# Binding the strand face of an FmdB zinc ribbon protein

The surface covered here is a stretch of β-strand and its flanking loops, with nonpolar side chains lying among basic and polar ones. It belongs to a bacterial protein, regulatory protein FmdB zinc ribbon domain-containing protein, and the binder is a helical miniprotein of 73 residues.

Target sequence: MKFLYKFACFDCRVAFKRRATKESNTGSTWQADSEVVHNCPNCGRRMAFLGRNFRAPKQSDKNRWQSAMLLWEAGFRYCGSGYHEDPALPESKAEAIEFIKNNLSHTQRIASGSCWEKYI

Starting binder: GELVFNSYEEAMEYYGVPSLIYDYSDDSPEVDTNKIINALKVMMKEDGVTNISLKELKEEVRKAVKEFFKSLQ

Computed backbone of the complex, before any changes:
């Protein structure tokens, strides 16, 4: 059974599918954090938990990677079943900055304690 | 639990090798293959995977990388 999530290294601009729960056959598409720490296979730094639905940009696409990083820092996760009415997460740095300011109540902004001033 | 795969294809799908090939596609086929294999080596060691030959897995990854670059034509 495949309950794998995307972890990213923003320094290397790469993502990997890894388990995020200590128990097998557990997990949710709405999971905001990982129970398991994974380090980047390339650089060894701790990876960020992005969620099940994250689709990594090409390594060379710095703009899309910067968007993903800003959204992650602001508490967004690539989560859910697609049955929510909020807008899709943006794919450029400029769009992400504006998006965060206007979407603090977004269904996919599920990391607790976050505020946009802290991440912008 | 010990992680065991029934085939190289199952292992490649589990670790998301097709996605990694796409993600690294701005480099050469040889460089991309080596990056992917180095990452698989680390992840398989962390997961305790012992039933898959890394040498043979590298050959399967090389084939998949070549097929991807061929499809771009």
């Amino acid at each position: 059974m495949k309950f794998l999530y995307k972890f990213a290294c923003f320094d290397c601009r790469v993502a990997f599918k890894r388990r995020a729960t200590k128990e097998s056959n557990t997990g949710s598409t709405w999971q905001a954090d990982s129970e398991v720490v994974h380090n980047c296979p390339n650089c060894g730094r701790r990876m960020a938990f992005l969620g099940r639905n994250f689709r990594a940009p090409k390594q060379s696409d710095k703009n899309r990677w910067q968007s993903a990083m800003l959204l992650w820092e602001a508490g967004f996760r690539y989560c859910g079943s697609g049955y929510h009415e909020d807008p899709a997460l943006p794919e450029s740095k400029a769009e992400a900055i504006e998006f965060i300011k206007n979407n603090l109540s977004h269904t996919q902004r599920i990391a607790s304690g976050s505020c946009w001033e802290k991440y912008i | 639990g010990e992680l065991v795969f029934n085939s190289y294809e199952e292992a490649m799908e589990y670790y998301g090798v097709p996605s990694l090939i796409y993600d690294y596609s701005d480099d050469s086929p040889e460089v991309d293959t080596n990056k992917i294999i180095n990452a698989l080596k680390v992840m398989m060691k962390e997961d305790g995977v012992t039933n898959i030959s890394l040498k043979e897995l590298k050959e399967e990854v090389r084939k998949a990388v070549k097929e991807f670059f061929k499809s771009l034509q």

All structures and outcomes below are computed predictions about the interface, with nothing measured. Each round alters the working design, the best binder so far, and is compared with it.

## The patch around target F16, P41 and R18

Round 1 is A39Y, which probably leaves the binder holding the target far less tightly, according to the model. Binder A39, in helix 3, rests against target F16 and P41. With tyrosine there, no reliable complex is predicted, perhaps because the space fits a methyl group but not a ring.

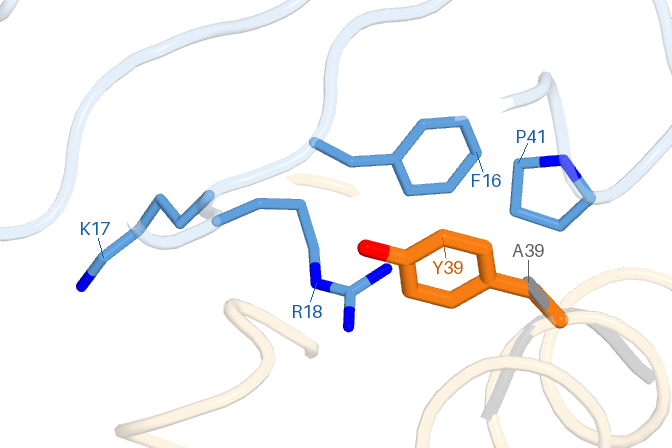
A39Y overlaid on the earlier pose, with the old side chain gray, the new one orange, and target F16, K17, R18 and P41 blue. Here and below, any dashes link polar atoms that lie close in one sampled model; some don't hold up in repeat predictions, and the text doesn't count them.

Round 2 is D47Y, and the predicted call is far worse. Binder D47, in helix 3, forms a salt bridge with target R18. Tyrosine has no negative charge to offer the arginine, which may be why the binder's placement becomes uncertain.

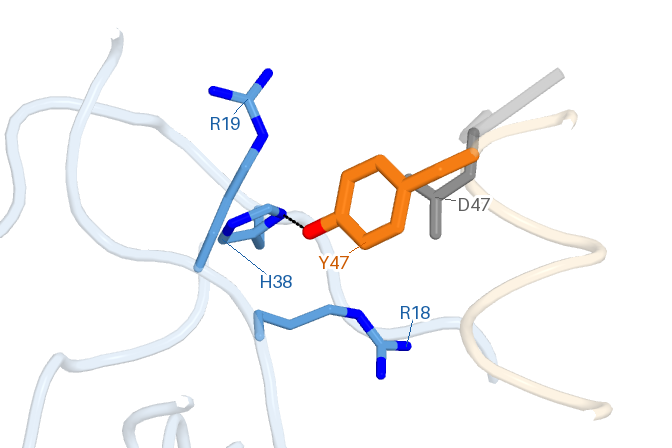
D47Y with target R18, R19 and H38.

On the round 3 prediction, L20Q would make binding much weaker. Binder L20, in helix 2, lies against target F16, while the variant finds no convincing fit. A polar amide is presumably a poor replacement for leucine against this aromatic ring.

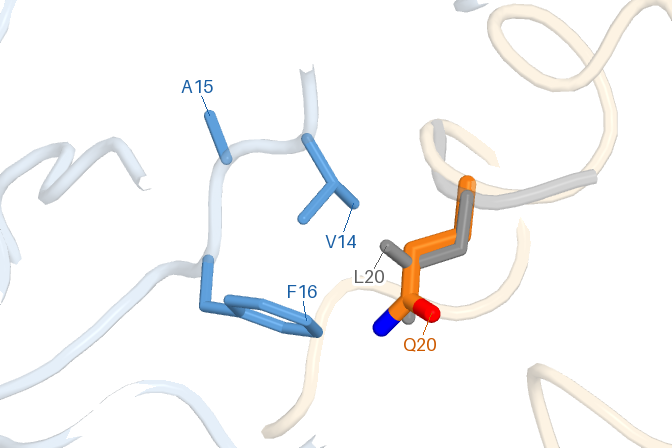
L20Q overlaid on the earlier pose, with target V14, A15 and F16.

In round 4, V42A/M43Q is expected to leave the binder attached far less tightly. In helix 3, V42 touches target P41, and M43 covers F16, R18 and P41. The variant cannot be placed reliably. Both substitutions remove nonpolar surface, but their effects cannot be separated.

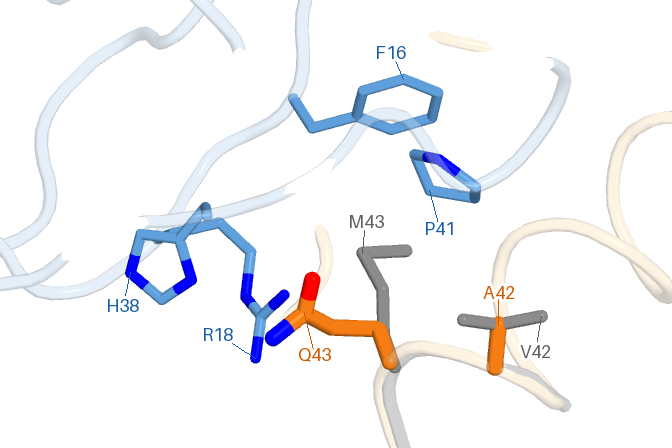
V42A/M43Q overlaid on the earlier pose, with target F16, R18, H38 and P41.

## The loop at target K58 and Q59

Round 5 is Y22Q/N51E, and the computed call is better. Binder Y22, in helix 2, leans on target K58, which the glutamine only grazes. Loop position 51 makes no lasting target contact before or after, and binder D26 stops packing against target S60. These contacts do not explain the gain, and neither substitution can be credited alone. Both enter the working design.

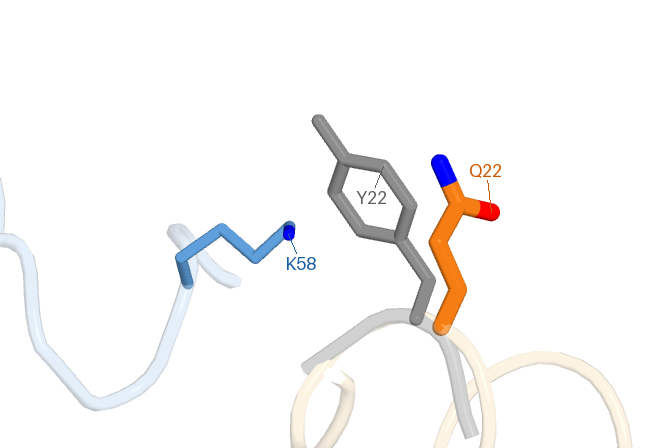
Y22Q with target K58.

On the round 6 prediction, F68Y would make binding stronger. Binder F68, in helix 4, has no persistent contact with the target, whereas tyrosine just reaches target K58. The added hydroxyl may suit this polar edge, though so light a touch is thin evidence. F68Y is carried forward.

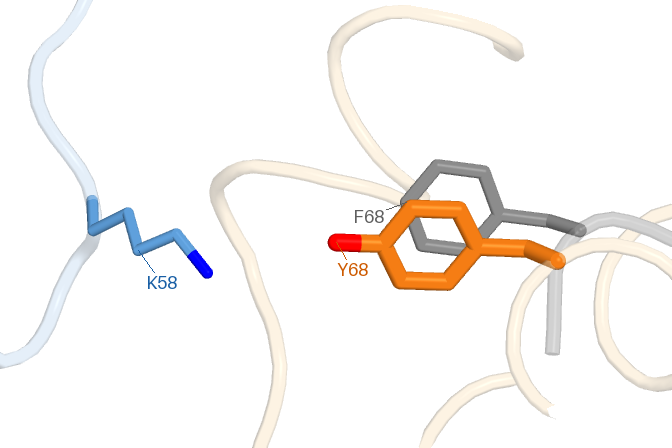
F68Y with target K58.

In round 7, Y24F is predicted to loosen binding greatly. Binder Y24, in helix 2, sits against target V14 and Q59, and removing only its hydroxyl leaves no dependable pose. In the starting design Y24 also hydrogen-bonds to target N42, which suggests a polar role, although that bond is not evident in the working design.

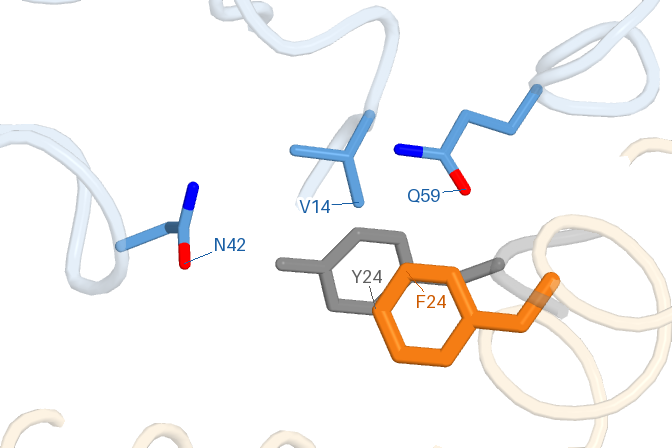
Y24F overlaid on the earlier pose, with target V14, N42 and Q59.

## The strand and its neighbouring loops

Round 8 is G16Q, and the modelled call is far worse. Binder G16, in a loop, only brushes target K17. Glutamine packs against that lysine, but binder E13 loses its backbone hydrogen bond to K17, and binder Y24 and K35 lose their contacts with target Q59. The added side chain seems to shift the binder on its site.

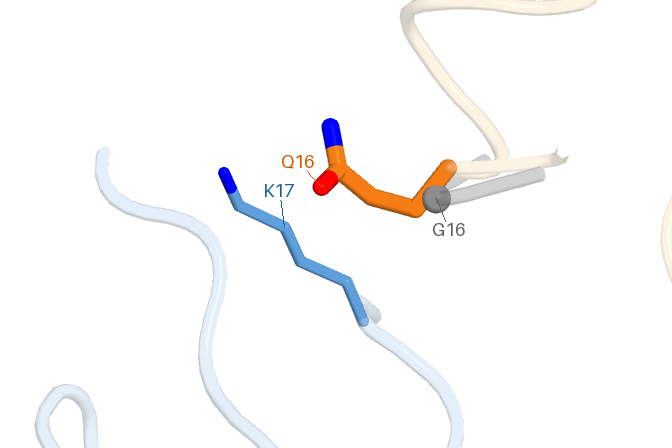
G16Q with target K17.

On the round 9 prediction, D23Y would make binding much weaker. Binder D23, in helix 2, shares a backbone-to-backbone hydrogen bond with target Q59. Tyrosine keeps it and adds packing against target A56, while binder D26 gains a hydrogen bond to target S60. These contacts do not account for the loss; the ring may simply be too bulky.

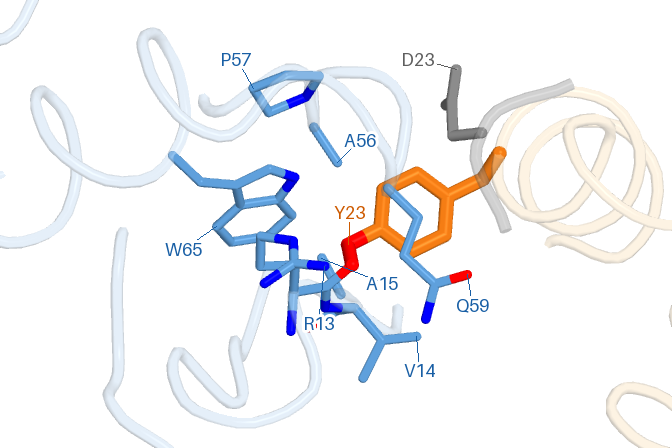
D23Y with target residues including A15, A56 and Q59.

In round 10, V42E/K63E is expected to leave a far looser hold on the target. Binder V42 meets target P41, while K63, in helix 4, has no regular partner on the target. The variant has no well-defined pose. Putting a carboxylate against proline is the likelier cause, but neither substitution is tested alone.

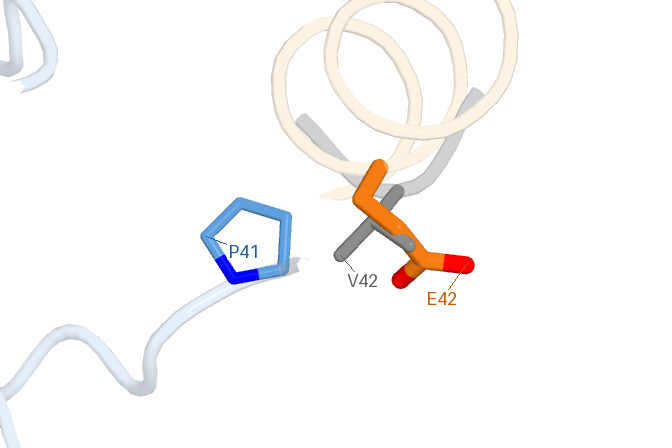
V42E overlaid on the earlier pose, with target P41.

Round 11 is D23Q, and the predicted call is far better. Glutamine retains the backbone bond to target Q59, packs against A56 and hydrogen-bonds to the backbone of A15. Binder D26 also gains its hydrogen bond to target S60. Tyrosine brings the same A56 and S60 contacts, so the A15 bond is the distinguishing feature. Glutamine is longer than aspartate, slimmer than tyrosine and able to both donate and accept hydrogen bonds, which plausibly suits an exposed strand backbone. D23Q joins the working design.

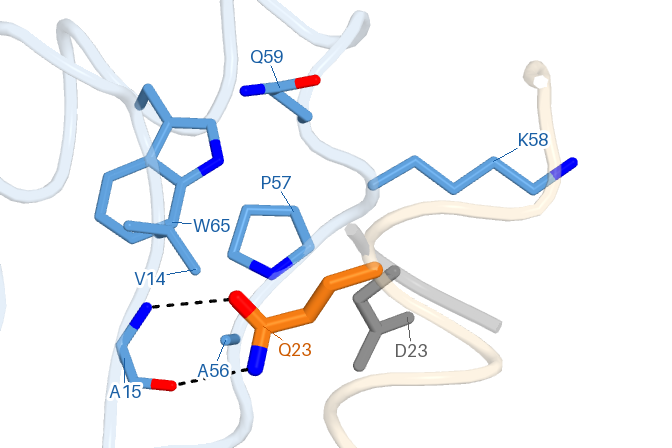
D23Q with target residues including A15, A56 and Q59.

On the round 12 prediction, Q23M would make binding weaker. Methionine keeps the contacts with target A56 and Q59 and adds one with V14, but the A15 bond disappears. Binder E13 also loses a salt bridge to target K17, and binder M43 comes off target P41. Extra nonpolar contact apparently cannot replace the amide.

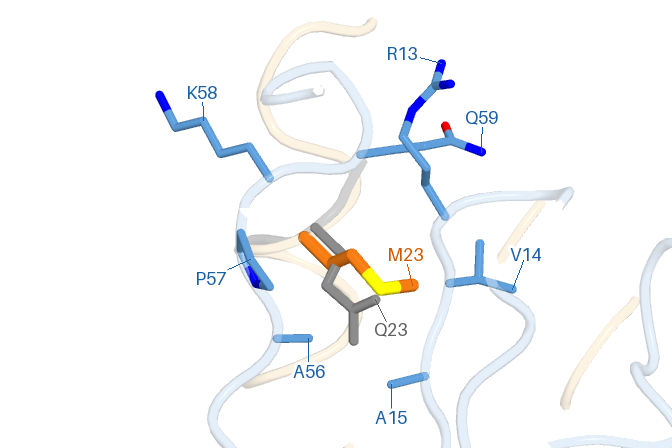
Q23M with target residues including V14, A15, A56 and Q59.

In round 13, G16K/Q23Y is predicted to leave the binder far less tightly bound. Binder G16 skims target K17 and binder Q23 engages A15, A56 and Q59, but the variant gives no trustworthy complex. Losing the amide and setting lysine near lysine could each contribute.

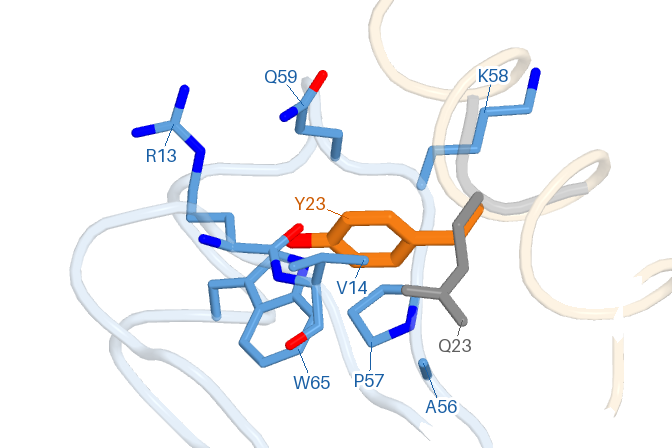
Q23Y overlaid on the earlier pose, with target residues including V14, A56 and Q59.

## The polar rim

Round 14 is E13I, and the computed call is no real difference, so the working design keeps E13. Isoleucine at this helix 1 position preserves the backbone hydrogen bond to target K17 and gives up the salt bridge. That charge pair appears to add little, as is common for salt bridges exposed to water.

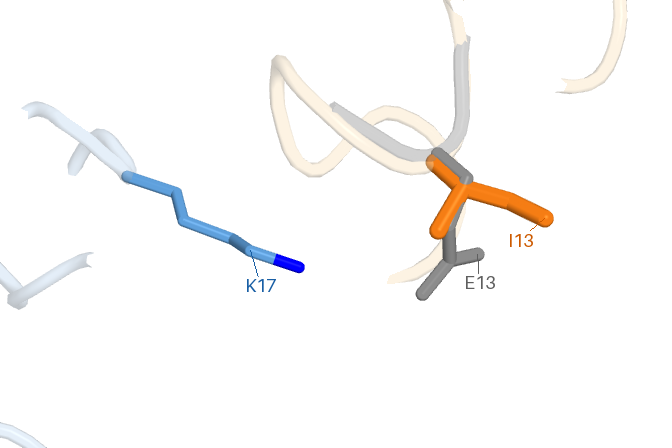
E13I with target K17.

On the round 15 prediction, D26P/K35F would make binding much weaker. Binder D26, in a loop, pairs with the charge of target K58 and both packs against and hydrogen-bonds to S60; proline merely grazes K58. In helix 3, K35F trades a hydrogen bond to target Q59 for packing against V14, F16 and N42, while binder Y24 loses its contact with V14. The new packing seems not to repay these losses, though each substitution's share is unknown.

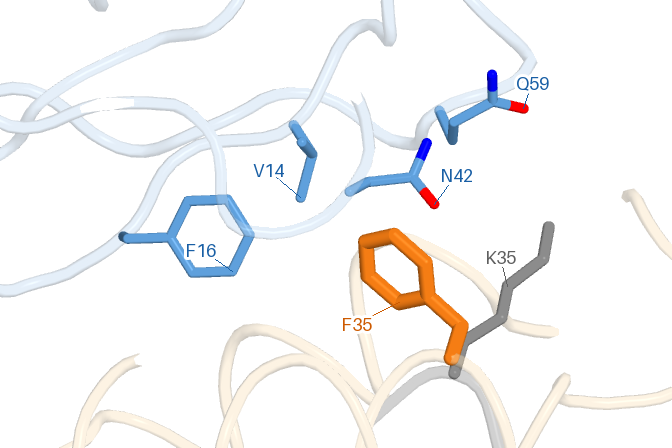
K35F with target V14, F16, N42 and Q59.

In round 16, Y15F is expected to loosen binding. Binder Y15, in helix 1, lightly touches target K17 and R18, and phenylalanine holds neither. Binder K35 also loses its bond to target Q59, and binder M43 its contact with P41. The hydroxyl may help to seat the binder.

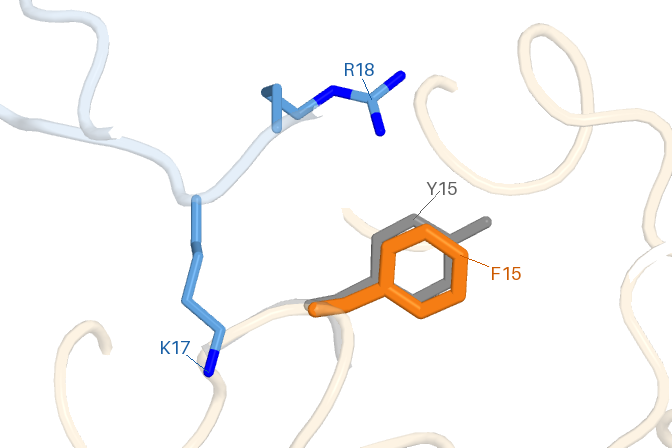
Y15F with target K17 and R18.

Round 17 is E46K, and the modelled call is far worse. Binder E46, in helix 3, forms a salt bridge with target R18, as D47 does. Lysine likely turns that attraction into repulsion, and no clear binding arrangement emerges.

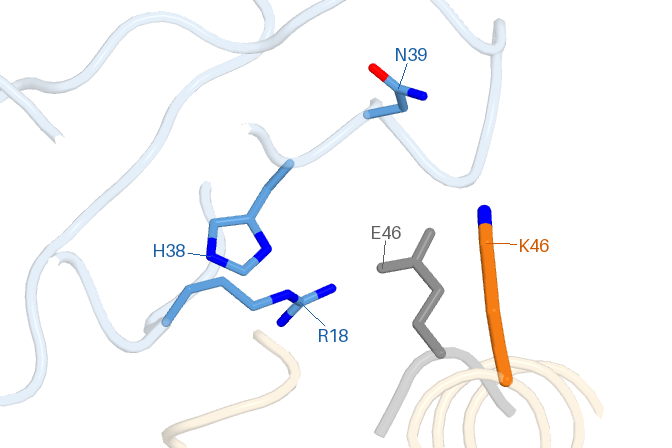
E46K with target R18, H38 and N39.

## The interface as a whole

The best design in the series carries Y22Q/D23Q/N51E/F68Y. It is predicted to bind far better than the start, and its interface is modelled with confidence.

Final binder: GELVFNSYEEAMEYYGVPSLIQQYSDDSPEVDTNKIINALKVMMKEDGVTEISLKELKEEVRKAVKEYFKSLQ

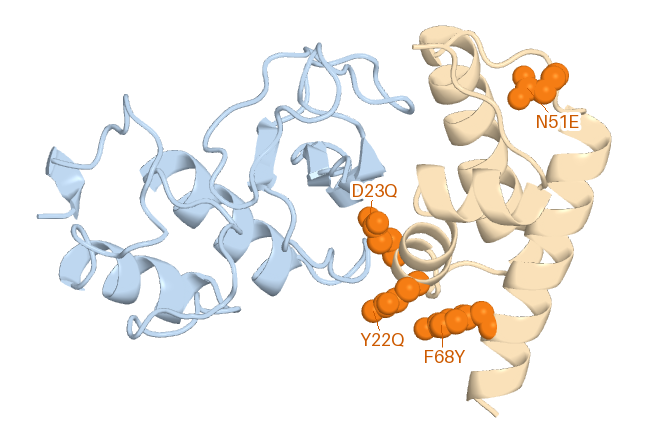
The final complex, with the target pale blue, the binder pale orange and the side chains that differ from the start as orange spheres.

The predictions favor a nonpolar centre over target F16 and P41, built from binder L20, V42, M43 and a small residue at 39, with acidic side chains at 46 and 47 facing target R18. At binder position 23 they favor glutamine, which reaches the backbone of target A15, over aspartate, methionine or tyrosine.

Around this centre, they prefer tyrosine to phenylalanine at binder positions 15, 24 and 68. They also favor Q22 with E51, and D26 with K35, each judged only as a pair. Position 13 tolerates isoleucine. The changes to avoid, on these predictions, are bulk at binder positions 16 and 39, polar or charged groups in the nonpolar centre, and loss of negative charge beside target R18.